Our target today is YbeY, a bacterial endoribonuclease involved in processing ribosomal RNA, and this is the chain we work with: MALNSLSLSLQFGKFPDAALHRAALPRHSVARWIRHALQSDAEITVRIVGAEEGQALNRDYRAKDYATNVLTFDYTQAPYVTADLVLCAPVVAKEAQDNQKTLQAHYAHLLVHGTLHAQGYDHETGEEDAEEMEALEIEILAGLGFDNPYR

Where does a binder sit on it? The site combines a strand surface, with residues such as Gln11, Glu43, Arg47, Phe73, Asp74 and Asp84, with a helix carrying Glu53, Leu57 and Asp60, and a loop holding Tyr61. It offers greasy and aromatic patches ringed by charges. The binder is a 70-residue helical miniprotein, and our first template reads: FPHLSPADDRMVIVIRERLMVIYRRHKDELSEPNIRGLLRTLLDIQLEAHGIELSDAEKDQVVSEAMRLA

Predicted structure:
């Protein structure tokens, strides 16, 4: 069994409750979750931000398709994917609470989701593309031991 | 930049190319202040990922060069 290589940078901004989010995101877990979603070698940066930094970023990047919980900035595609994934901690925490999920489970879903987005999967171009992406997310998360996030 | 190792200097060039991708993708949709702010944020993220320190003036130079070259 061969896994794609991953160069991961995991960054946390300055915000209340950062320690809680760090505890949900051990580096080895984040790397494992992303690798399960990769189809090529990759360099991925994950930055967890607070409300102020997240709002500033959404303000600058307001023209399109803004999922407030994860922003994906892809730079290159296969055979070497490079991207930044920016996740807003208070939004992620609220969604996890609202859906009765652990913080870790919700982060795992969002990181798999963002990694697929970075590779060109698109949830927004049509019903068929959305179903394909969701089915793959369910499969990947099940392999990691997480419940179906779309139930 | 003269204080960077050759490897870090090459990485700054790579990062600038990544910013050029973002600029080309969004320049017709975002105001220039907004896209400049976005590029600056992405630059900070990428520099941290690679352990590279630049001054604010150097960062502004990288962003401006990305926008000019794109």
């Amino acid at each position: 069994m061969a896994l794609n290589s991953l160069s991961l940078s995991l960054q946390f901004g300055k915000f209340p409750d950062a320690a809680l989010h760090r505890a949900a995101l051990p580096r080895h877990s984040v790397a494992r979750w992303i690798r399960h979603a990769l189809q090529s070698d990759a360099e991925i940066t994950v930055r967890i931000v607070g409300a102020e930094e997240g709002q500033a970023l959404n303000r600058d990047y307001r023209a399109k398709d803004y999922a407030t919980n994860v922003l994906t900035f892809d730079y290159t595609q296969a055979p070497y994917v490079t991207a930044d994934l920016v996740l807003c901690a208070p939004v992620v925490a609220k969604e996890a609470q609202d859906n009765q999920k652990t913080l870790q489970a919700h982060y795992a879903h969002l990181l798999v989701h963002g990694t697929l987005h970075a590779q060109g999967y698109d949830h927004e171009t049509g019903e068929e593309d959305a179903e394909e992406m969701e089915a793959l997310e369910i499969e990947i998360l099940a392999g990691l031991g997480f419940d179906n996030p779309y139930r | 930049f003269p204080h960077l190792s050759p490897a870090d200097d090459r990485m700054v060039i790579v990062i600038r190319e990544r910013l050029m991708v973002i600029y080309r993708r969004h320049k017709d949709e975002l105001s220039e202040p907004n896209i400049r702010g976005l590029l600056r944020t992405l630059l900070d993220i990428q520099l941290e990922a690679h352990g590279i320190e630049l001054s604010d003036a150097e960062k502004d130079q990288v962003v401006s060069e990305a926008m000019r070259l794109a």

A computer model predicts both the structures and the changes in binding we discuss; nothing here is measured at the bench. At each step, one or more swaps go onto the template, the best design so far.

Quick sanity check on N34D with E48R, both on the binder's second helix: gain, loss, or wash? A predicted wash, so the template stays. Asn34 rests against the target's Asp60, and Asp34 brings a like charge there. Glu48 pairs with the target's Arg47 and touches Gln11; Arg48 gives up that pairing but hydrogen-bonds to Gln11. That new bond perhaps offsets some of the repulsion.

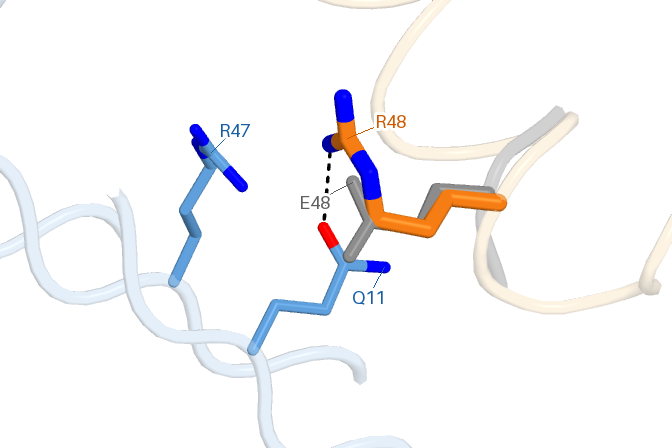
E48R in gray (old) and orange (new), with the target's Gln11 and Arg47 in blue. These views use one predicted model apiece and draw its polar contacts as dashes; the discussion ignores those that don't recur across predictions.

How would you summarise the binding consequence of R18Y, E29W, T41V and I45Q together? Much reduced binding, the model predicts, and the template stays. In the template, Arg18 forms a salt bridge with Glu43, Thr41 touches Leu57, and Ile45 lies on Thr45 and Arg47; Glu29 has no steady contact. The variant has no reliable predicted arrangement, so new contacts can't be read. Losing the positive charge opposite Glu43 may contribute, but four swaps came together.

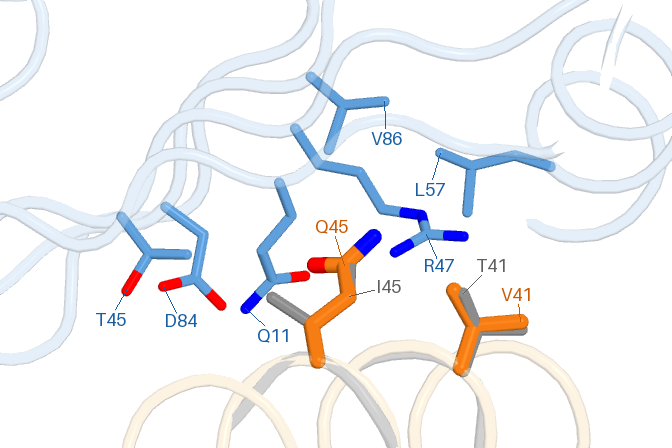
I45Q and T41V laid onto the earlier design's pose, near the target's Gln11, Thr45, Arg47, Leu57, Asp84 and Val86.

Is the set I22M, H26Y, N34Q and T41F favourable or unfavourable for binding? Favourable, by a plain predicted margin, and all four swaps join the template. Met22 adds Phe73 to the contact Ile22 had with Tyr75. Tyr26 stays on Tyr61, as His26 did, while Gln34 touches Arg59 and Asp60 only lightly. Thr41 met only Leu57; Phe41 also reaches Arg47, Glu53 and Val86. The larger aromatic surface probably helps, though nothing isolates it.

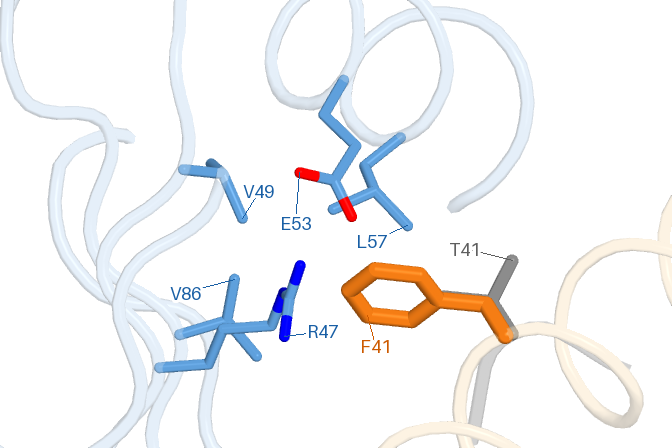
T41F beside the target's Arg47, Val49, Glu53, Leu57 and Val86.

What do you predict for target engagement when R18M, L38H, L42F and A49V go in? Probably much weaker engagement, so the template stays. Before the change, Arg18 pairs with Glu43, Leu38 sits against Tyr61 and Phe73, Leu42 covers Phe73, and Ala49 makes only slight contact. Again the predicted pose is too uncertain to compare contacts. A polar histidine replacing greasy Leu38 between two aromatic residues is one plausible problem among four swaps.

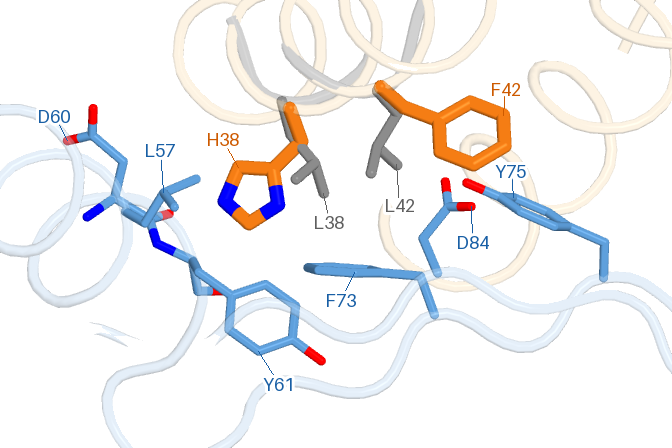
L38H and L42F laid onto the earlier design's pose, near the target's Leu57, Asp60, Tyr61, Phe73, Tyr75 and Asp84.

Does the variant with R18K, L38A, F41V and E48S hold on to the target more tightly? Seemingly not; its predicted grip loosens a great deal, and the template stays. Lys18 keeps the salt bridge with Glu43 but loses Thr82. Ala38 loses Phe73, Val41 keeps only Leu57, and Ser48 no longer pairs with Arg47. Smaller side chains likely leave greasy surface uncovered, though the blame can't be divided.

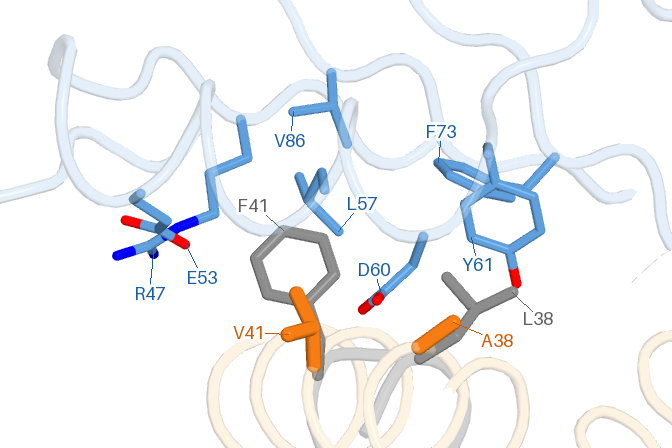
F41V and L38A beside the target's Arg47, Glu53, Leu57, Asp60, Tyr61, Phe73 and Val86.

Now R18Q, Y26I, I45V and A49M: gain, loss, or wash? A large predicted loss; the template stays. Gln18 still touches Tyr75 but can't form Arg18's salt bridge with Glu43, and Ile26 loses Tyr61. Val45 keeps its backbone hydrogen bond to Gln11 and its contact with Thr45, but leaves Arg47. Met49 gains Ser9 and Glu43. The missing charge at 18 may outweigh such gains, yet it isn't tested alone.

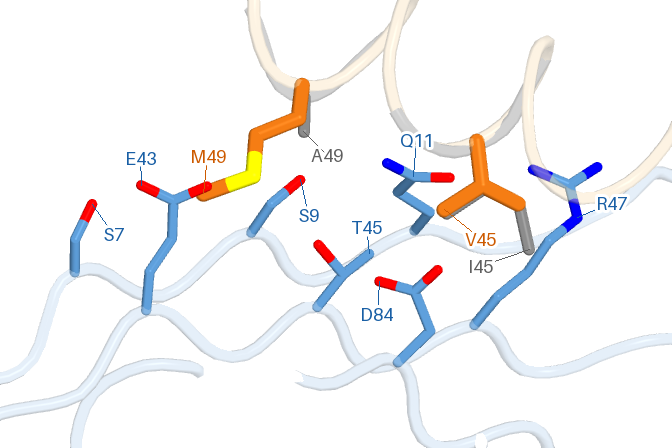
I45V and A49M beside the target's Ser7, Ser9, Gln11, Glu43, Thr45, Arg47 and Asp84.

How do Y26F, F41M, L42F and A49S, taken together, change binding? They reduce it sharply, according to the prediction, and the template stays. Phe26 keeps Tyr61 and adds Lys64 and Phe73, while Ser49 gains hydrogen bonds to Ser9 and Thr45. But Met41 trades Phe41's broad contact for Ala56 and Leu57, and Phe42 leaves Phe73 for Asp84 and Val86. Losing the aromatic ring at 41 may matter; the swap at 42 is an equally open suspect.

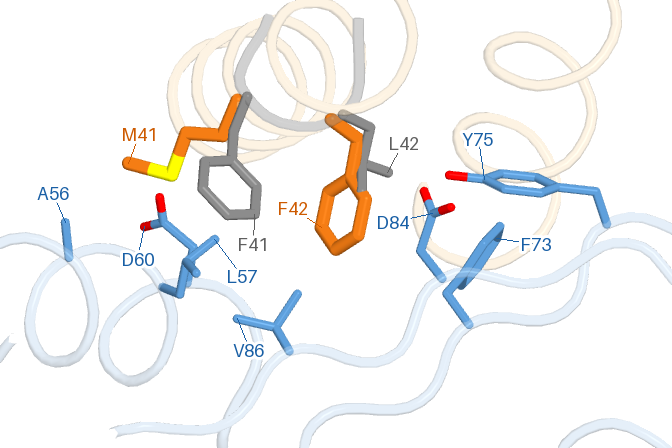
F41M and L42F beside the target's Ala56, Leu57, Asp60, Phe73, Tyr75, Asp84 and Val86.

Would you call V21Y, R25K, Q34Y and L38F favourable or unfavourable? Unfavourable, and strongly so in the model; the template stays. Yet Tyr21 firms up a contact with Tyr75, Tyr34 sits more fully on Arg59 and Asp60, and Phe38 keeps both Tyr61 and Phe73. Only Lys25 clearly loses something: Arg25's salt bridge and hydrogen bond with Asp74. These contacts don't explain so large a drop.

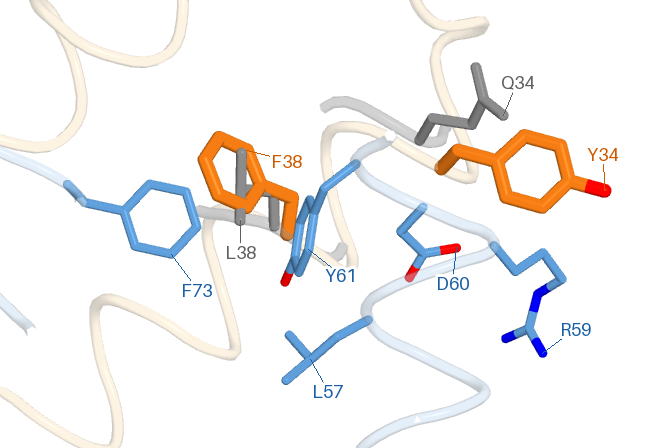
L38F and Q34Y beside the target's Leu57, Arg59, Asp60, Tyr61 and Phe73.

And what should V21Q, R25A, E48R and A49W do to engagement? Probably weaken it greatly, so the template stays. Val21 and Ala49 make only slight contacts to begin with, Arg25 pairs with Asp74, and Glu48 pairs with Arg47. No dependable pose emerges for the variant. E48R already appears in a neutral pair, so suspicion shifts to the other three, but the cause remains open.

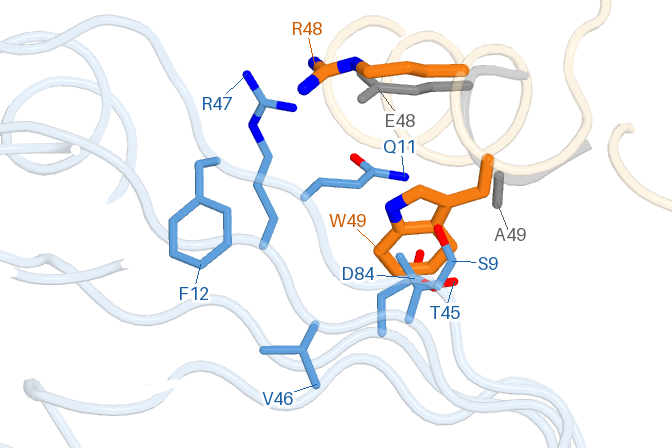
A49W and E48R laid onto the earlier design's pose, near the target's Ser9, Gln11, Phe12, Thr45, Val46, Arg47 and Asp84.

With F1M and M11R, does the binder hold on more tightly? Seemingly yes, by a plain predicted margin, and both swaps join the template. Residue 1 has no steady target contact before or after. Met11, on the first helix, also had none, but Arg11 forms a salt bridge with Glu43, and the unchanged Gln34 settles on Asp60. Opposite charges offer a likely reason, though the two swaps aren't separated.

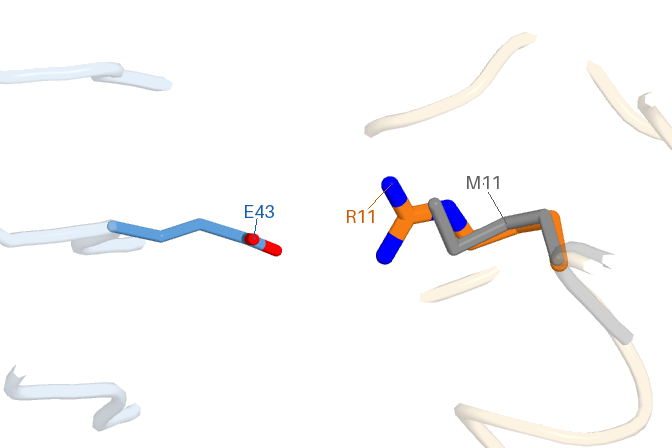
M11R beside the target's Glu43.

E29I, G37M, L38F and A49Y: gain, loss, or wash? A large loss, the model expects; the template stays. Ile29 gains Lys64, Met37 drifts from Asp60 to a slight touch on Ala56, and Phe38 keeps its aromatic partners. Tyr49 gains a hydrogen bond to Ser7 and contacts with Ser9 and Glu43. Meanwhile Arg11 loses Glu43, Tyr26 its hydrogen bond to Tyr61, and Gln34 its hold on Asp60. That mixed tally doesn't settle why the drop is so big.

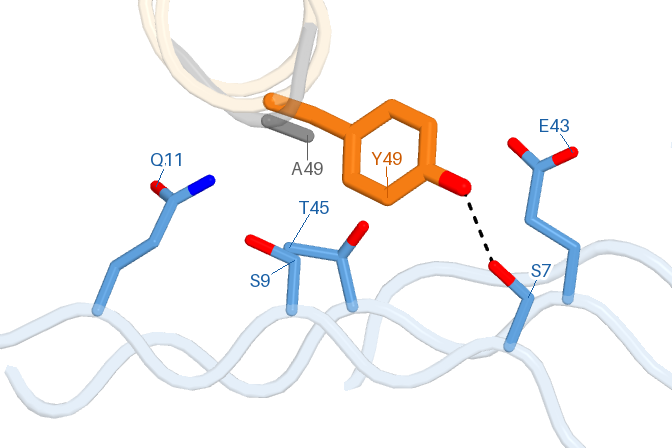
A49Y beside the target's Ser7, Ser9, Gln11, Glu43 and Thr45.

What is the binding consequence of I45V with E48Q? Essentially unaltered binding, as predicted, so the template stays. Val45 keeps the backbone hydrogen bond to Gln11 but exchanges Ile45's contacts with Arg47 and Asp84 for Thr45. Gln48 still touches Gln11 and replaces the salt bridge to Arg47 with a hydrogen bond. Both swaps are modest in size, and the main partners remain, which probably explains the tie.

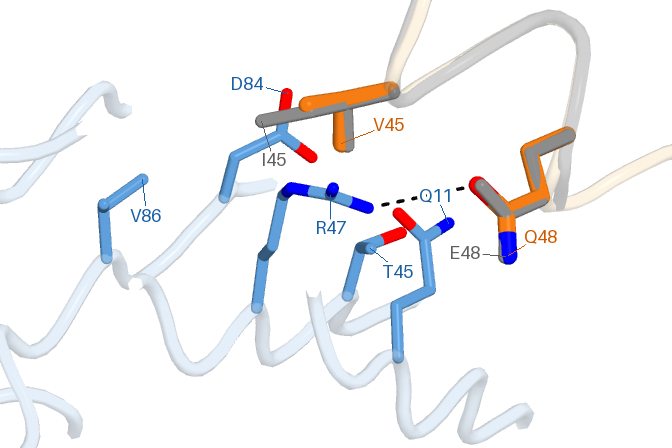
I45V and E48Q beside the target's Gln11, Thr45, Arg47, Asp84 and Val86.

R18I and F41V: favourable or unfavourable? Unfavourable, with a large predicted drop; the template stays. Ile18 keeps Tyr75 but loses the salt bridge with Glu43 and the contact with Thr82. Val41 keeps Leu57 but loses Arg47, Glu53 and Val86. With just two swaps, the suspects narrow to a missing charge and a missing ring, but we can't say which weighs more.

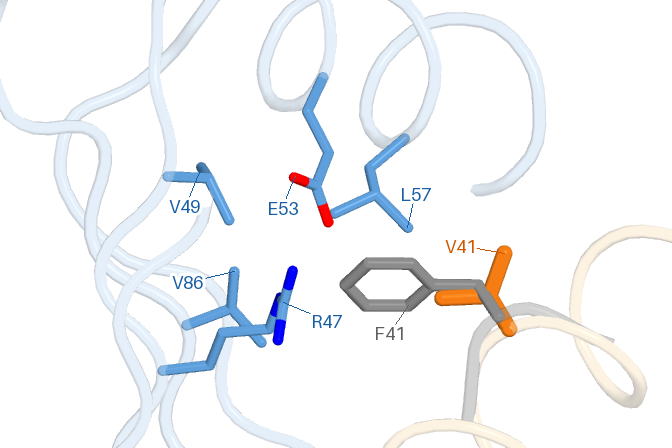
F41V beside the target's Arg47, Val49, Glu53, Leu57 and Val86.

Predict what R25K, Q34G, I45V and E48K do to engagement. Probably no real change, and the template stays. Lys25 keeps the salt bridge with Asp74, though not Arg25's hydrogen bond to its backbone. Gly34 leaves only a faint touch on Asp60, and Val45 keeps its backbone bond to Gln11. Lys48 sits near like-charged Arg47, while Glu29 picks up a salt bridge with Lys64. The retained charge at 25 and greasy residue at 45 may help keep things level.

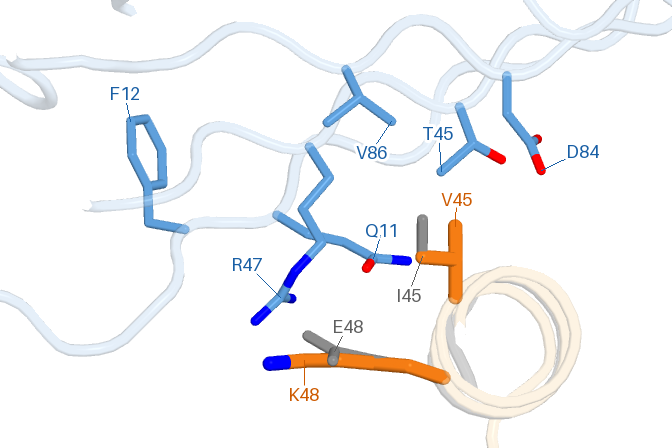
I45V and E48K beside the target's Gln11, Phe12, Thr45, Arg47, Asp84 and Val86.

Does Y26F with F41W tighten the hold? Seemingly not; the predicted grip stays similar, and so does the template. Phe26 gives up Tyr26's hydrogen bond and contact with Tyr61 for Phe73. Trp41 leaves Arg47 but keeps Glu53, Leu57 and Val86, with a hydrogen bond to Glu53. Gln34 also loses Asp60. Both positions remain aromatic, which may be why the balance holds.

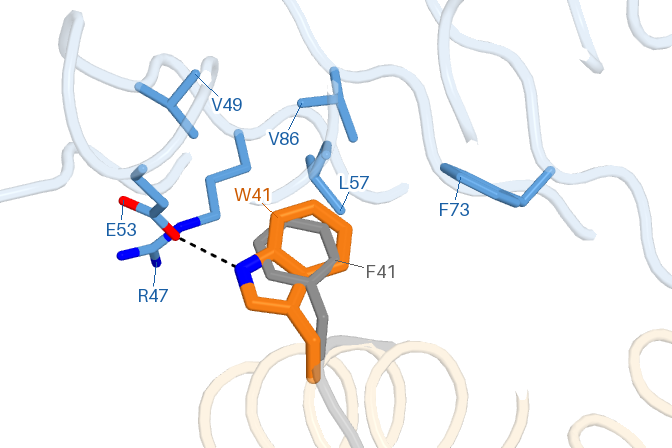
F41W beside the target's Arg47, Val49, Glu53, Leu57, Phe73 and Val86.

M22I, R25Q, P33E and Q34N: gain, loss, or wash? A wash, by prediction, and the template stays. Ile22 keeps Phe73 and Tyr75. Gln25 loses all steady contact, including the salt bridge with Asp74, and residue 33 has none either way. Asn34 hydrogen-bonds to the backbone of Asp60 instead of Arg59, and Arg11 drops Glu43. The pairing with Asp74 therefore looks dispensable here, perhaps because the greasy contacts persist.

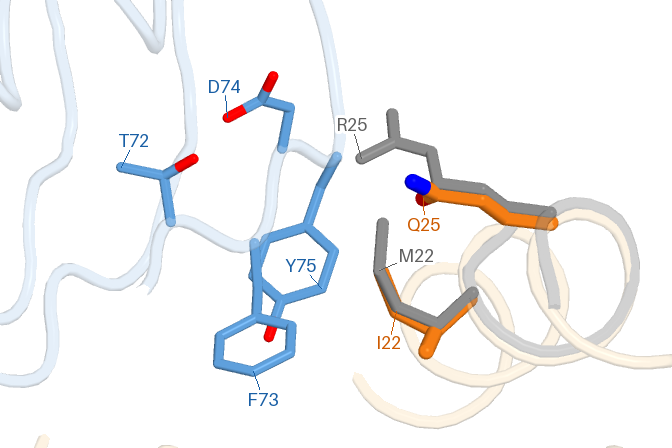
M22I and R25Q beside the target's Thr72, Phe73, Asp74 and Tyr75.

How would you sum up R11Q with F41H? Unaltered binding, or close to it, in the model's view; the template stays. Gln11 loses the salt bridge with Glu43, and Gln34 loses Asp60. His41 keeps Glu53 and Leu57, adds a hydrogen bond to Glu53, and leaves Arg47 and Val86. Histidine is still aromatic, which may soften the loss of Phe41.

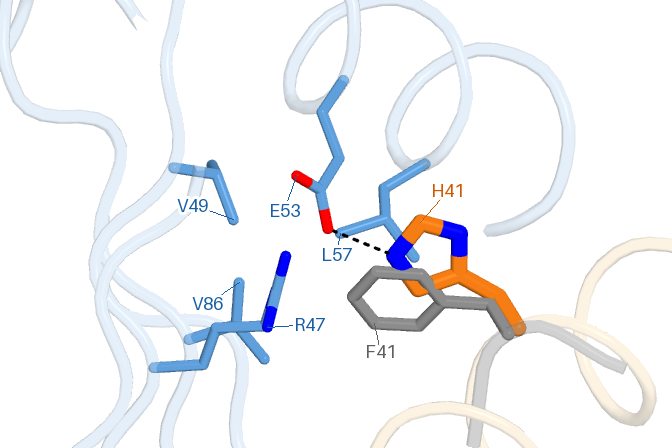
F41H beside the target's Arg47, Val49, Glu53, Leu57 and Val86.

Are M22I, G37A, E48L and A49R favourable or unfavourable? Neither; the prediction looks neutral, and the template stays. Ile22 and Ala37 keep their old contacts, while Leu48 keeps Gln11 but loses the pairing with Arg47. Arg49 gains a salt bridge with Glu43 and hydrogen bonds around Ser7, Ile44 and Thr45. Arg11 and His50, however, lose their links to Glu43. One new positive partner for Glu43 may simply replace others.

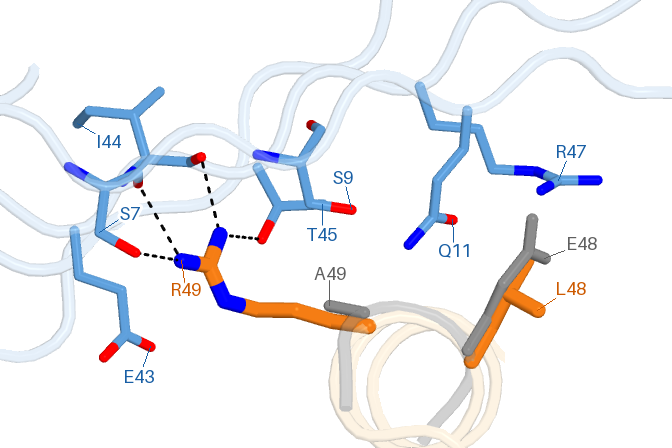
A49R and E48L beside the target's Ser7, Ser9, Gln11, Glu43, Ile44, Thr45 and Arg47.

And R25N, L42T, I45W and Q46I: what happens to engagement? It probably becomes much weaker, so the template stays. Arg25 pairs with Asp74, Leu42 covers Phe73, Ile45 touches Arg47 and Asp84, and Gln46 hydrogen-bonds to Asp84. The variant's pose is too uncertain to show what replaces these. Thr42 offers less greasy surface to Phe73, a possible factor, but not an isolated one.

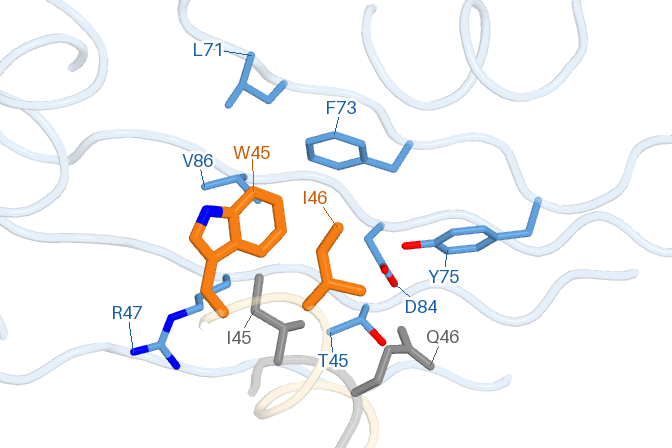
I45W and Q46I beside the target's Thr45, Arg47, Leu71, Phe73, Tyr75, Asp84 and Val86.

So where do we finish? The best design is the template with I22M, H26Y, N34Q and T41F, then F1M and M11R, and it is predicted to bind far better than the start: MPHLSPADDRRVIVIRERLMVMYRRYKDELSEPQIRGLLRFLLDIQLEAHGIELSDAEKDQVVSEAMRLA

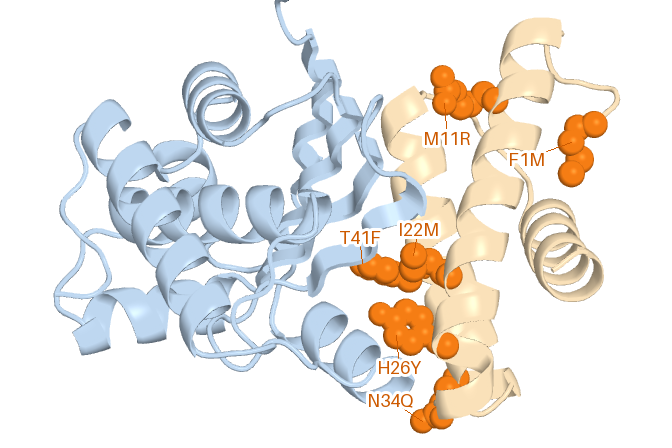
The whole final complex, with the target pale blue, the binder pale orange, and side chains that differ from the start shown as orange spheres.

What does this target want from a binder, then? The predictions favor an aromatic side chain at 41, over Leu57 and its neighbors: Phe sits in the best design, Trp and His appear in neutral sets, and Val and Met only in losing ones. They favor keeping Arg18 facing Glu43, since every replacement falls in a losing set, even Lys, which keeps the charge. They also favor leucines at 38 and 42 against Tyr61 and Phe73, though those positions are never tested alone. At 45, a medium-sized greasy residue, Ile or Val, looks suitable; Gln and Trp appear only in losing sets.

Where is there freedom? Position 22 accepts Met or Ile, and 26 seems comfortable with Tyr or Phe. Positions 34 and 48 tolerate varied chemistry. Arg25 and Arg11 make sensible salt bridges, yet neutral sets do without them. At 49, Arg is tolerated, while Val, Met, Ser, Trp and Tyr appear only in losing company, so keeping the small Ala is the cautious choice. Above all, avoid stripping the charge from 18 or shrinking the ring at 41: the predictions speak most consistently there, even if no single swap proves either point.